The target is nucleoside 2-deoxyribosyltransferase from Bacteroidales.

Target sequence: MARVYVASSWSNEYQPQIVAFLRERGHEVYDFRNPERKTDFRWSQISGNWERMEMDEYLDALEHPLAEAGFGADFEAMRQADVCVLVLPCGASAHSEAGWMKGAGKKVIVFQNRPQRPELMYKLFDGIFPMAADVARFLKEFDRFNNDLKTV

Starting antibody Fv, numbered sequentially along each chain: VH: QVQLQESGPGLVKPSETLSLTCTVSGGESIYLRLSWIRQPPGKGLEWIGYISVLGRTKYNPSLKSRVTISVDTAKNQFSLNLNSVTAADTAVYYCARYTFTAKWSKNSSDITYVWGQGTPVTVSS VL: DIVMTQSPLSLPVTPGEPASMSCRSSQSLRLSNGDNSLDWYLQKPGQSPQLLIYLASNRTSGVSDRFSGSGSGTNFTLKISRVEAEDVGVYYCMQNIKGPYTFGPGTKVDIK

The predicted pose of the binder on its target:
Amino acid sequence: MARVYVASSWSNEYQPQIVAFLRERGHEVYDFRNPERKTDFRWSQISGNWERMEMDEYLDALEHPLAEAGFGADFEAMRQADVCVLVLPCGASAHSEAGWMKGAGKKVIVFQNRPQRPELMYKLFDGIFPMAADVARFLKEFDRFNNDLKTV
Amino acid sequence: QVQLQESGPGLVKPSETLSLTCTVSGGESIYLRLSWIRQPPGKGLEWIGYISVLGRTKYNPSLKSRVTISVDTAKNQFSLNLNSVTAADTAVYYCARYTFTAKWSKNSSDITYVWGQGTPVTVSS
Amino acid sequence: DIVMTQSPLSLPVTPGEPASMSCRSSQSLRLSNGDNSLDWYLQKPGQSPQLLIYLASNRTSGVSDRFSGSGSGTNFTLKISRVEAEDVGVYYCMQNIKGPYTFGPGTKVDIK
């Protein structure tokens, strides 16, 4: 049973379906959109003009208690996860999460169900899949391998 | 779990520099800010300052001219230096920071704020 | 500097009864999203402070639901629905909206 960190954006309309699909197959999934999550963070919580912050304002905002809580919650989940599923389309935060997790030795796969602007650096990752079934197949293979290691 | 431990000399002479270290253990990163707080004998708590993940520092203006907070990421250690101490700097010194625990079954993380045990410092001739 | 005051400074209690204490700030602690940047700490005798409540009303992990925080702007309240012997200590509020971050003088809770 893999612990899956789903990296995406708030505006991604496929993300909830991917999360539900993976949970139906017995995977533990971290979903940053869960309403029970006490540490959800949105920039609008600390600035009414958040899209136009000056650099000093932005640097101060990163130190805001709500920003620190949101970062800490997500980062701890990333540290504990086995696999990152990067669900496109998404922005810089999701890509940063995927990159860090790959660098930390974790498996990272991309779910891209539509043509998008090409990204060469996805060659760092362990797979790019157009179908949710492909993602599930990857995770099933990962679970089988991981279980073999744990029984040693 | 995250644990914080302050260390340093318990006695410092007036006009000298107080130097303390906070060691962070328990599978830690330094990605969250770390604060220093002190408590004079029989008195309340006074915030000294913090260092953030970006290396930015903020200090209590009453101490700003004398205080430096720094980090050594290789040793997972944070330092406090307070110059030109007087008897008024006698206190228990604490380091503190947030810590998080992922709750995968609840799709969330629990938050708490961890303090070290404190290290008493006396400024005396 | 934002001045924090607490009332009462000493609060004798009887186990099993409710207790209430207040914290007042010289400036609003209200953030743009409506939250309030105020923490409550308990320092038990001989121990380091421990965080009970953050953002005025959120209990931290492991804190009993007997504790509740409320208030907004400049006035805040911490309530204990049913005092236990382990609740003895000094309760501090702290603002972290504007540097220098400041603590209140504390409310000392003691058994009668």

Every structure and every effect on binding described here is a computational prediction, not a measurement.

## Candidate 1

Problem: If VH Gly27Ser and VH Phe100Leu were the only differences from the starting design, would predicted binding remain the same?

Solution: No, it would fall sharply. Gly27 has no steady contact, but Phe100 in CDR-H3 lies against Ala69, Gly72, Ala73 and Glu76 on a target helix. Leucine may cover this patch of mostly small residues less well than a flat ring, though the substitutions are not separated and the candidate cannot be placed reliably. The starting design remains the parent sequence.

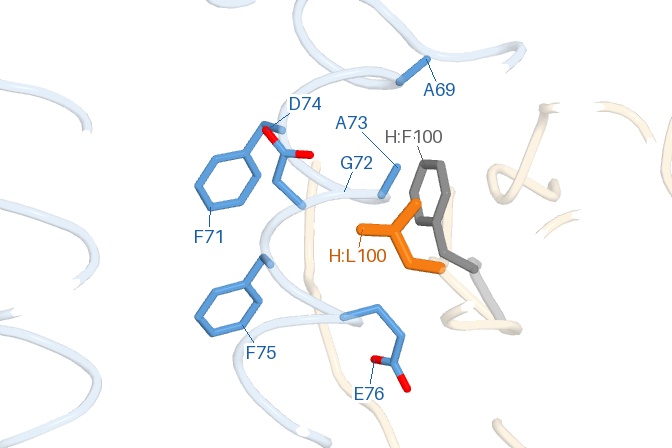
VH Phe100Leu, overlaid on the parent's pose near target Ala69, Gly72 and Ala73, with the old side chain gray, the new one orange and target residues blue. Each close-up shows one of several predicted models, with close polar atoms joined by dashes; the description keeps to bonds found in a majority of the models.

## Candidate 2

Problem: Is the VH Asn107Leu variant predicted to bind better or worse than the parent sequence?

Solution: Worse; predicted binding drops. Asn107 in CDR-H3 touches target Tyr30, Asp31 and Asn34 and hydrogen-bonds to the Asp31 backbone. The new pose is uncertain, but a leucine side chain cannot form that bond, which plausibly explains the loss.

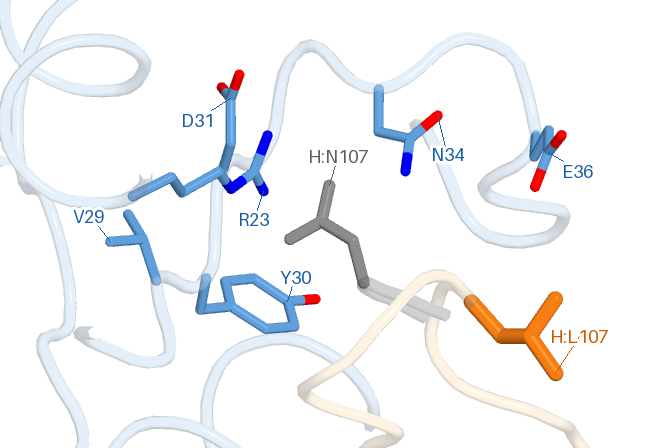
VH Asn107Leu, overlaid on the parent's pose beside target Tyr30, Asp31 and Asn34.

## Candidate 3

Problem: Is VH Phe100Ile likely to be harmful to binding?

Solution: Yes, it is predicted to be harmful. No dependable pose emerges once the ring over target Ala69, Gly72 and Ala73 is gone. Isoleucine is also hydrophobic, so the flat aromatic shape probably matters.

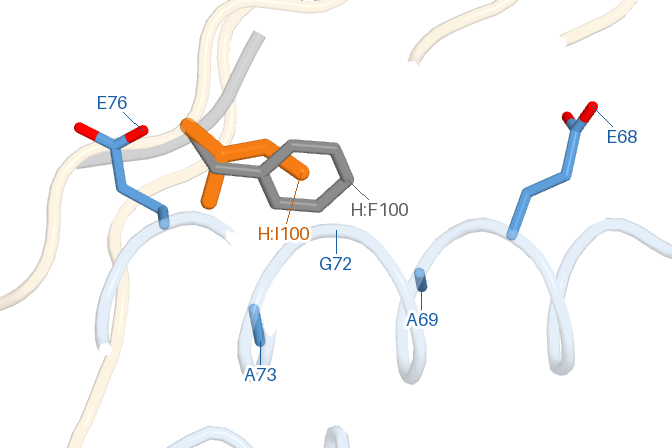
VH Phe100Ile facing target Ala69, Gly72, Ala73 and Glu76.

## Candidate 4

Problem: Is VH Ser109Leu a gain-of-affinity substitution in the model?

Solution: No, it reduces predicted affinity. Ser109 in CDR-H3 sits against target Ala73 and hydrogen-bonds to its backbone. Leucine may be too long for such close quarters, although its own contacts cannot be assigned.

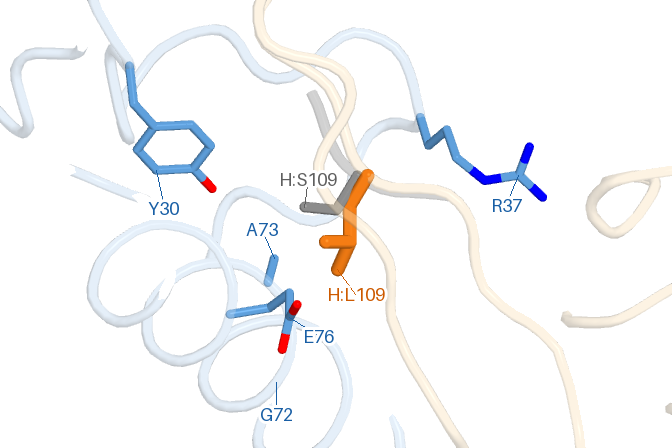
VH Ser109Leu near target Tyr30, Arg37 and Ala73.

## Candidate 5

Problem: With VH Arg33Val and VH Ser52Arg, is modelled binding tightened or loosened?

Solution: Greatly loosened, by the look of the prediction. Arg33 in CDR-H1 forms a salt bridge with target Glu68 and a hydrogen bond to the target Glu63 backbone. Ser52 in CDR-H2 also hydrogen-bonds to Glu63. The candidate has no trustworthy pose. Presumably valine forfeits the charge pairing, and a long arginine in the serine's place cannot restore it.

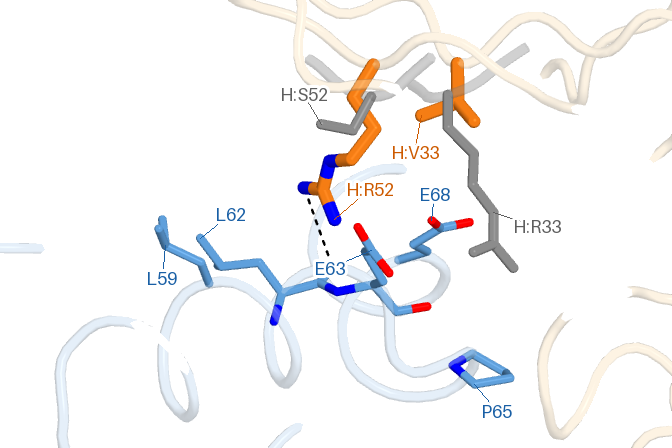
VH Arg33Val and VH Ser52Arg around target Glu63 and Glu68.

## Candidate 6

Problem: If VH Ser29Asn were the only difference from the parent sequence, would predicted binding remain the same?

Solution: Yes, roughly. Neither side chain at this CDR-H1 position keeps a contact with the target, so the swap appears to matter little. It is not carried forward.

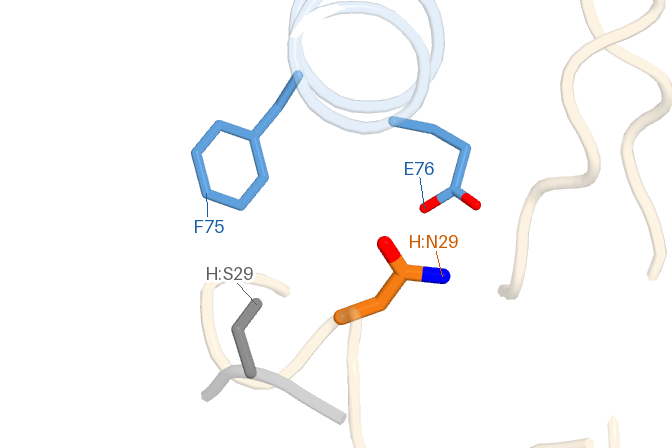
VH Ser29Asn with target Phe75 and Glu76.

## Candidate 7

Problem: Are VH Phe100Tyr and VL Leu31Phe together likely to harm binding?

Solution: No, they are predicted to help, and both enter the parent sequence. In CDR-L1, Leu31 touches only target His64, whereas the broader phenylalanine also reaches Pro65 and Leu66. VH Tyr100 keeps a ring on target Ala69 and Gly72 but gives up Ala73 and Glu76, and VH Ile111 leaves target Thr39. The added VL packing could explain the gain, but neither substitution is tested alone.

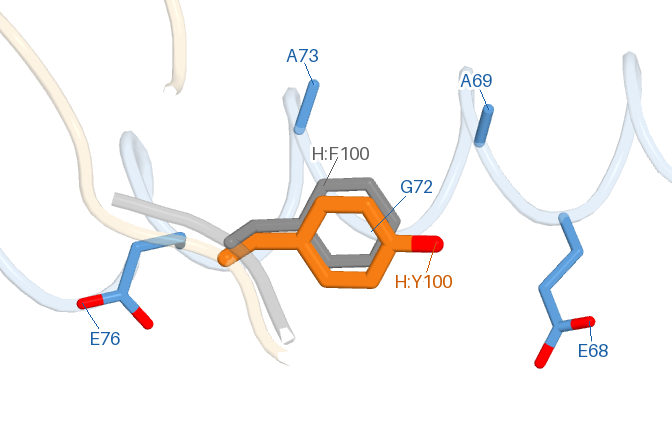
VH Phe100Tyr beside target Glu68, Ala69 and Gly72.

## Candidate 8

Problem: Do VH Leu32Ser and VH Asn107Tyr bring a gain in predicted affinity?

Solution: No, they reduce it severely. In the parent sequence, Leu32 in CDR-H1 rests on target Phe71, and Asn107 hydrogen-bonds with target Asp31 and Asn34. The candidate's placement is unresolved. Losing hydrophobic contact and pushing a large ring against a polar loop could both contribute.

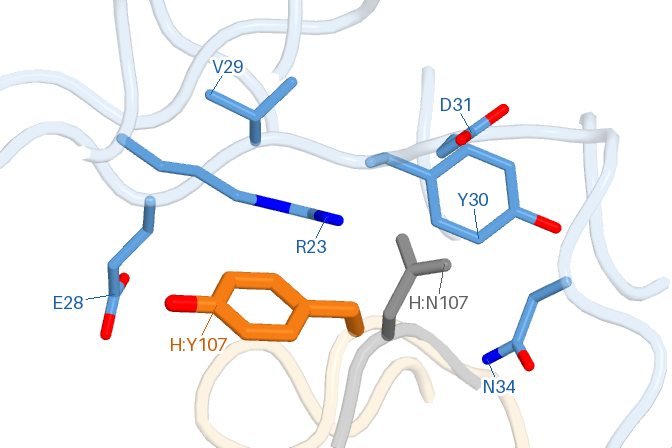
VH Asn107Tyr near target Tyr30, Asp31 and Asn34.

## Candidate 9

Problem: With VH Ala102Val, is modelled binding tightened or loosened?

Solution: Tightened, according to the prediction, and valine joins the parent sequence. Alanine at this CDR-H3 position meets only target Glu76, while valine adds Tyr30 and Ala77, suggesting that its extra methyl groups fill spare room. Elsewhere, VL Tyr54 gains a hydrogen bond to target Arg37, and VH Ser109 loses its bond to the target Ala73 backbone.

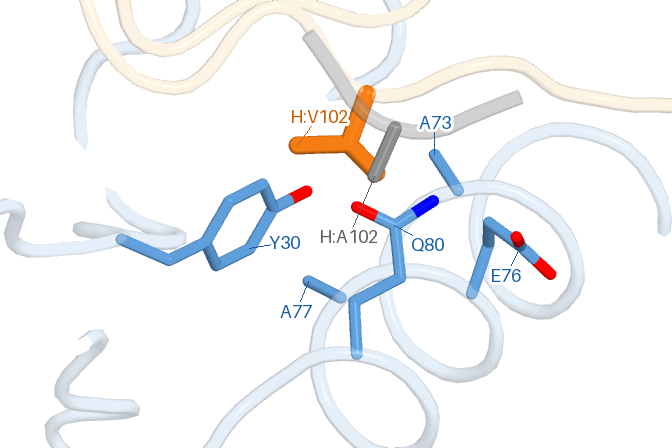
VH Ala102Val among target Tyr30, Glu76 and Ala77.

## Candidate 10

Problem: If VH Asn107Phe were the only change, would predicted binding remain the same?

Solution: No, it would decrease. Asparagine hydrogen-bonds to the backbone of target Asp31 and Asn34, whereas phenylalanine leans on target Arg23 and Glu28. VH Glu28 also loses contact with target Phe75, and both VH Ser108 and VL Tyr54 part from target Arg37. The new packing apparently cannot repay these losses.

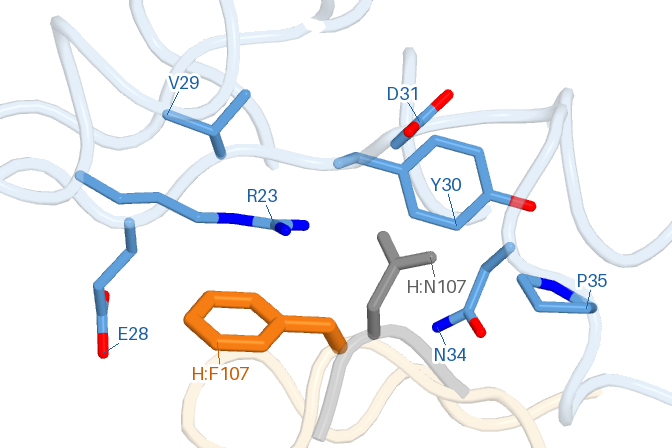
VH Asn107Phe with target Arg23, Glu28, Asp31 and Asn34.

## Candidate 11

Problem: Is a variant with VH Lys58Asn and VH Tyr100Leu expected to bind better or worse than the parent sequence?

Solution: Much worse; predicted binding drops steeply. Lys58 in CDR-H2 forms a salt bridge with target Glu63, which neutral asparagine cannot do. Tyr100 covers target Ala69, Gly72 and Ala73. No convincing pose results. This fits a preference for a ring at VH 100, though the lost charge may share the blame.

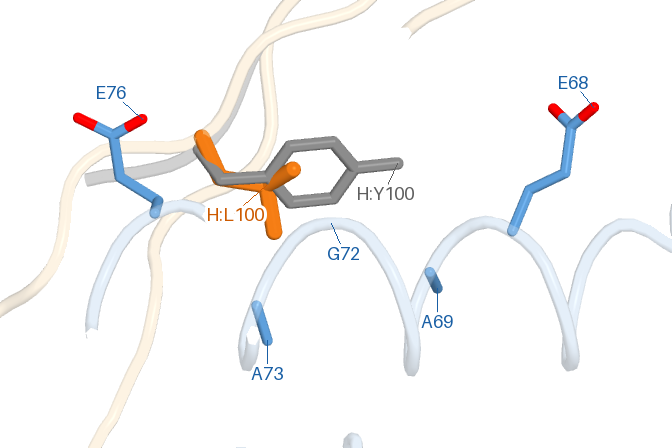
VH Tyr100Leu facing target Ala69, Gly72 and Ala73.

## Candidate 12

Problem: Are VH Leu54Ile and VL Asn33Trp likely to be harmful to binding?

Solution: Yes, the pair is predicted to be harmful. Leu54 in CDR-H2 grazes target Leu59 and Leu62, while isoleucine holds no steady contact. In CDR-L1, the much larger tryptophan meets only target Gln45, as asparagine does. VH Ile111 regains target Thr39, but VL Tyr54 loses its bond to target Arg37. These small shifts do not clearly explain the decline.

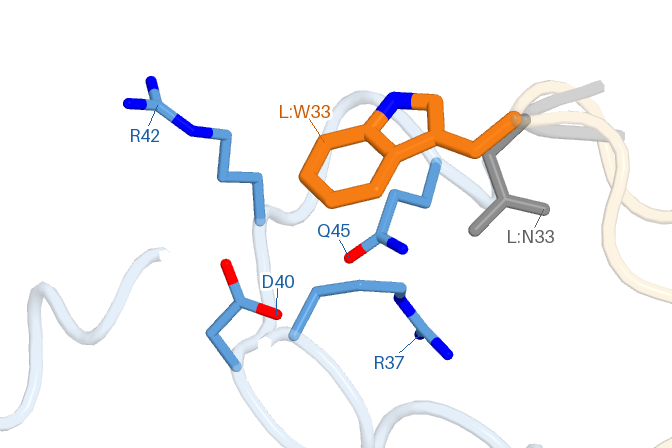
VL Asn33Trp near target Arg42 and Gln45, with the parent binder overlaid on the new pose.

## Candidate 13

Problem: Do VH Val102Gly and VL Arg59Ser raise predicted affinity?

Solution: No, they lower it greatly. Val102 fits against target Tyr30, Glu76 and Ala77, whereas Arg59 in CDR-L2 only brushes target Arg37. Glycine probably leaves a gap and loosens CDR-H3, but with two substitutions and no reliable pose the cause stays open.

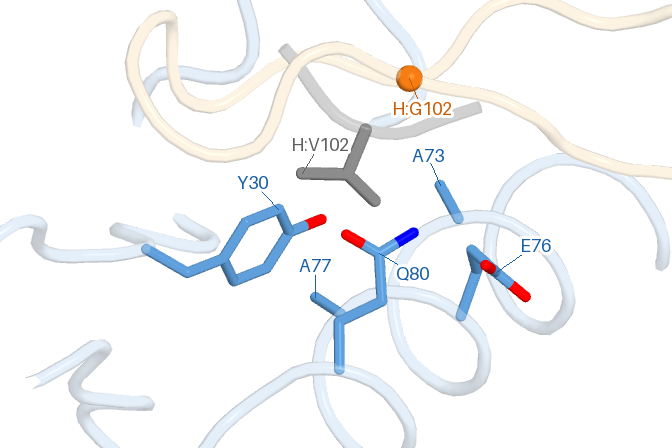
VH Val102Gly beside target Tyr30, Glu76 and Ala77.

## Candidate 14

Problem: With VH Tyr31Phe and VH Ser109Gly, is modelled binding tightened or loosened?

Solution: Loosened by a wide margin in the prediction. Tyr31 in CDR-H1 contacts target Phe71 and Phe75 and hydrogen-bonds to target Trp100. Ser109 touches target Ala73 and bonds through its own backbone to target Arg37. The candidate's contacts are uncertain; the missing tyrosine hydroxyl, a more flexible CDR-H3, or both may be responsible.

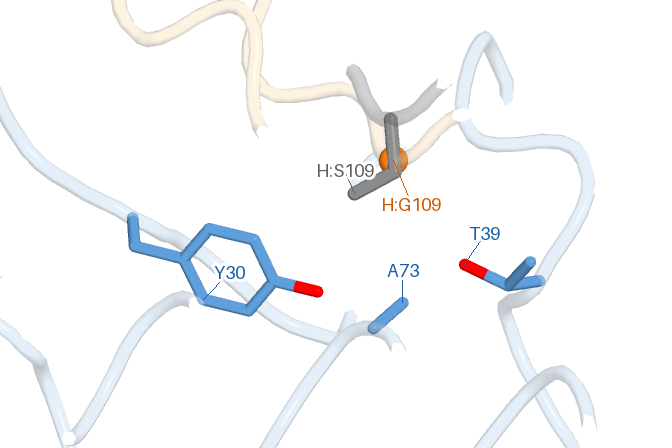
VH Ser109Gly with target Tyr30, Thr39 and Ala73.

## Candidate 15

Problem: If VH Ser105Lys and VH Ser109Val were the only changes, would predicted binding remain the same?

Solution: No, it would increase, and both pass into the parent sequence. Position 105 in CDR-H3 only skims target Glu28, before and after. Val109 lacks the serine's bond to target Arg37 but keeps target Ala73 and adds Tyr30, so a compact hydrophobic group may suit this spot, though its effect is not isolated.

Other contacts shift too. VH Arg33 replaces VH Lys58 in the salt bridge to target Glu63, VH Tyr100 reaches target Glu76, and VH Val102 trades target Tyr30 for Gln80.

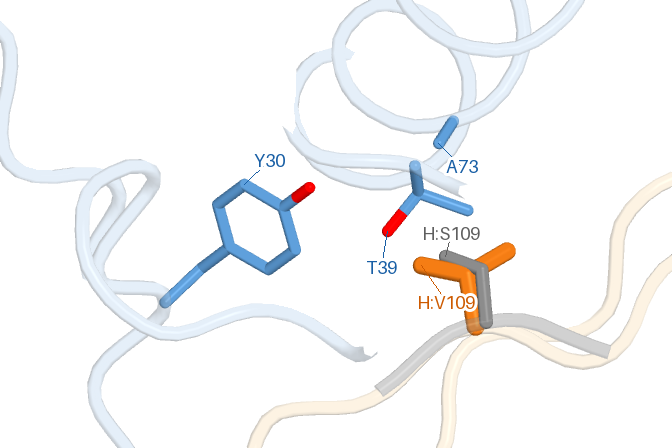
VH Ser109Val with target Tyr30, Thr39 and Ala73.

## Candidate 16

Problem: Suppose you are deciding whether to order the VH Trp104Glu variant. Is it predicted to bind better or worse than the parent sequence?

Solution: Far worse; predicted binding plunges. Trp104 in CDR-H3 nestles among target Arg3, Glu28, Val29, Tyr30, Ala77, Gln80 and Ala81, with a hydrogen bond to Gln80. The variant finds no credible pose. Glutamate probably leaves this site underfilled and brings a like charge near target Glu28.

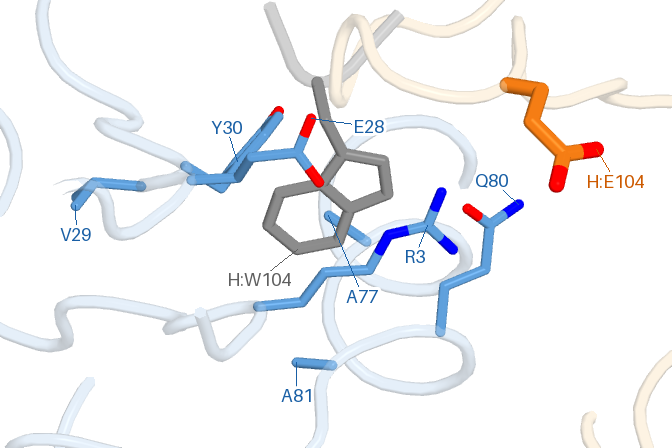
VH Trp104Glu, overlaid on the parent's pose among target Glu28, Tyr30, Ala77 and Gln80.

## Candidate 17

Problem: Are VH Glu28Ser and VH Ile111Gln likely to be harmful to binding?

Solution: No, they are predicted to be about neutral, and are not kept. In CDR-H1, position 28 exchanges packing on target Phe75 for a faint touch on Arg79. In CDR-H3, position 111 leaves target Thr39 and just grazes Ala69. VH Lys58 loses its salt bridge to target Asp60, and VH Tyr100 its bond to the target Glu68 backbone. The contacts do not explain why these losses cost so little.

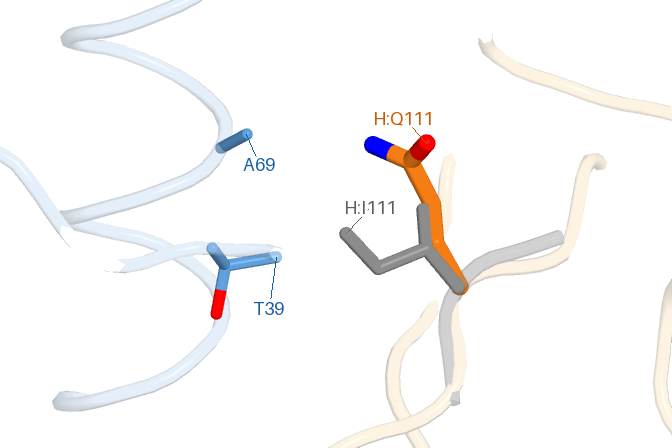
VH Ile111Gln with target Thr39 and Ala69.

## What this target wants

The best design is candidate 15, which carries VH Phe100Tyr, Ala102Val, Ser105Lys and Ser109Val, plus VL Leu31Phe. It is predicted to be far better than the start, with moderate confidence in its modelled interface.

Final sequence: VH: QVQLQESGPGLVKPSETLSLTCTVSGGESIYLRLSWIRQPPGKGLEWIGYISVLGRTKYNPSLKSRVTISVDTAKNQFSLNLNSVTAADTAVYYCARYTYTVKWKKNSVDITYVWGQGTPVTVSS VL: DIVMTQSPLSLPVTPGEPASMSCRSSQSLRFSNGDNSLDWYLQKPGQSPQLLIYLASNRTSGVSDRFSGSGSGTNFTLKISRVEAEDVGVYYCMQNIKGPYTFGPGTKVDIK

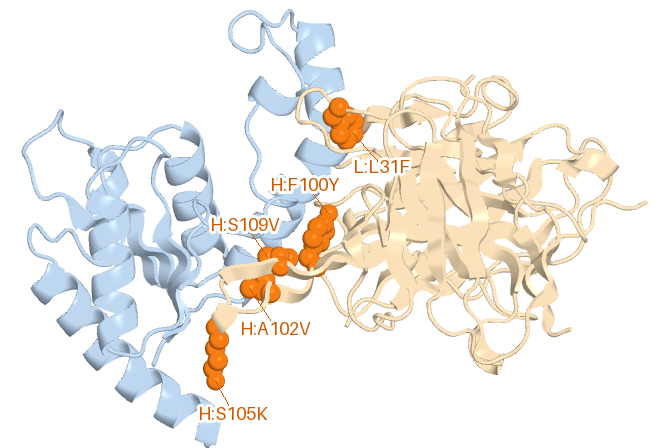
The whole final complex, with the target pale blue, the binder pale orange and side chains that differ from the start as orange spheres.

The predictions favor a CDR-H3 closely matched to the target's shape. At VH 104 they favor tryptophan, wedged between target strands and a helix, and at VH 100 an aromatic ring over that helix's small residues. Valine is preferred to alanine at VH 102 and appears suitable at VH 109, where it is tested only alongside VH Lys105. At VH 107, asparagine, bonding to the target Asp31 backbone, fares better than every replacement tried.

Beyond that loop, the evidence comes from paired substitutions and modelled contacts. It favors keeping VH Tyr31 and Leu32 against target Phe71, and VH Arg33, Ser52, Arg56 and Lys58 as positive or polar partners for target Asp60, Glu63 and Glu68. It also supports phenylalanine at VL 31, over target His64, Pro65 and Leu66.

The predictions disfavor aliphatic replacements at VH 100, an acidic residue at VH 104, bulky hydrophobic groups at VH 107 and leucine at VH 109. Glycine at VH 102 or 109 is also suspect, though each is tried only as part of a pair.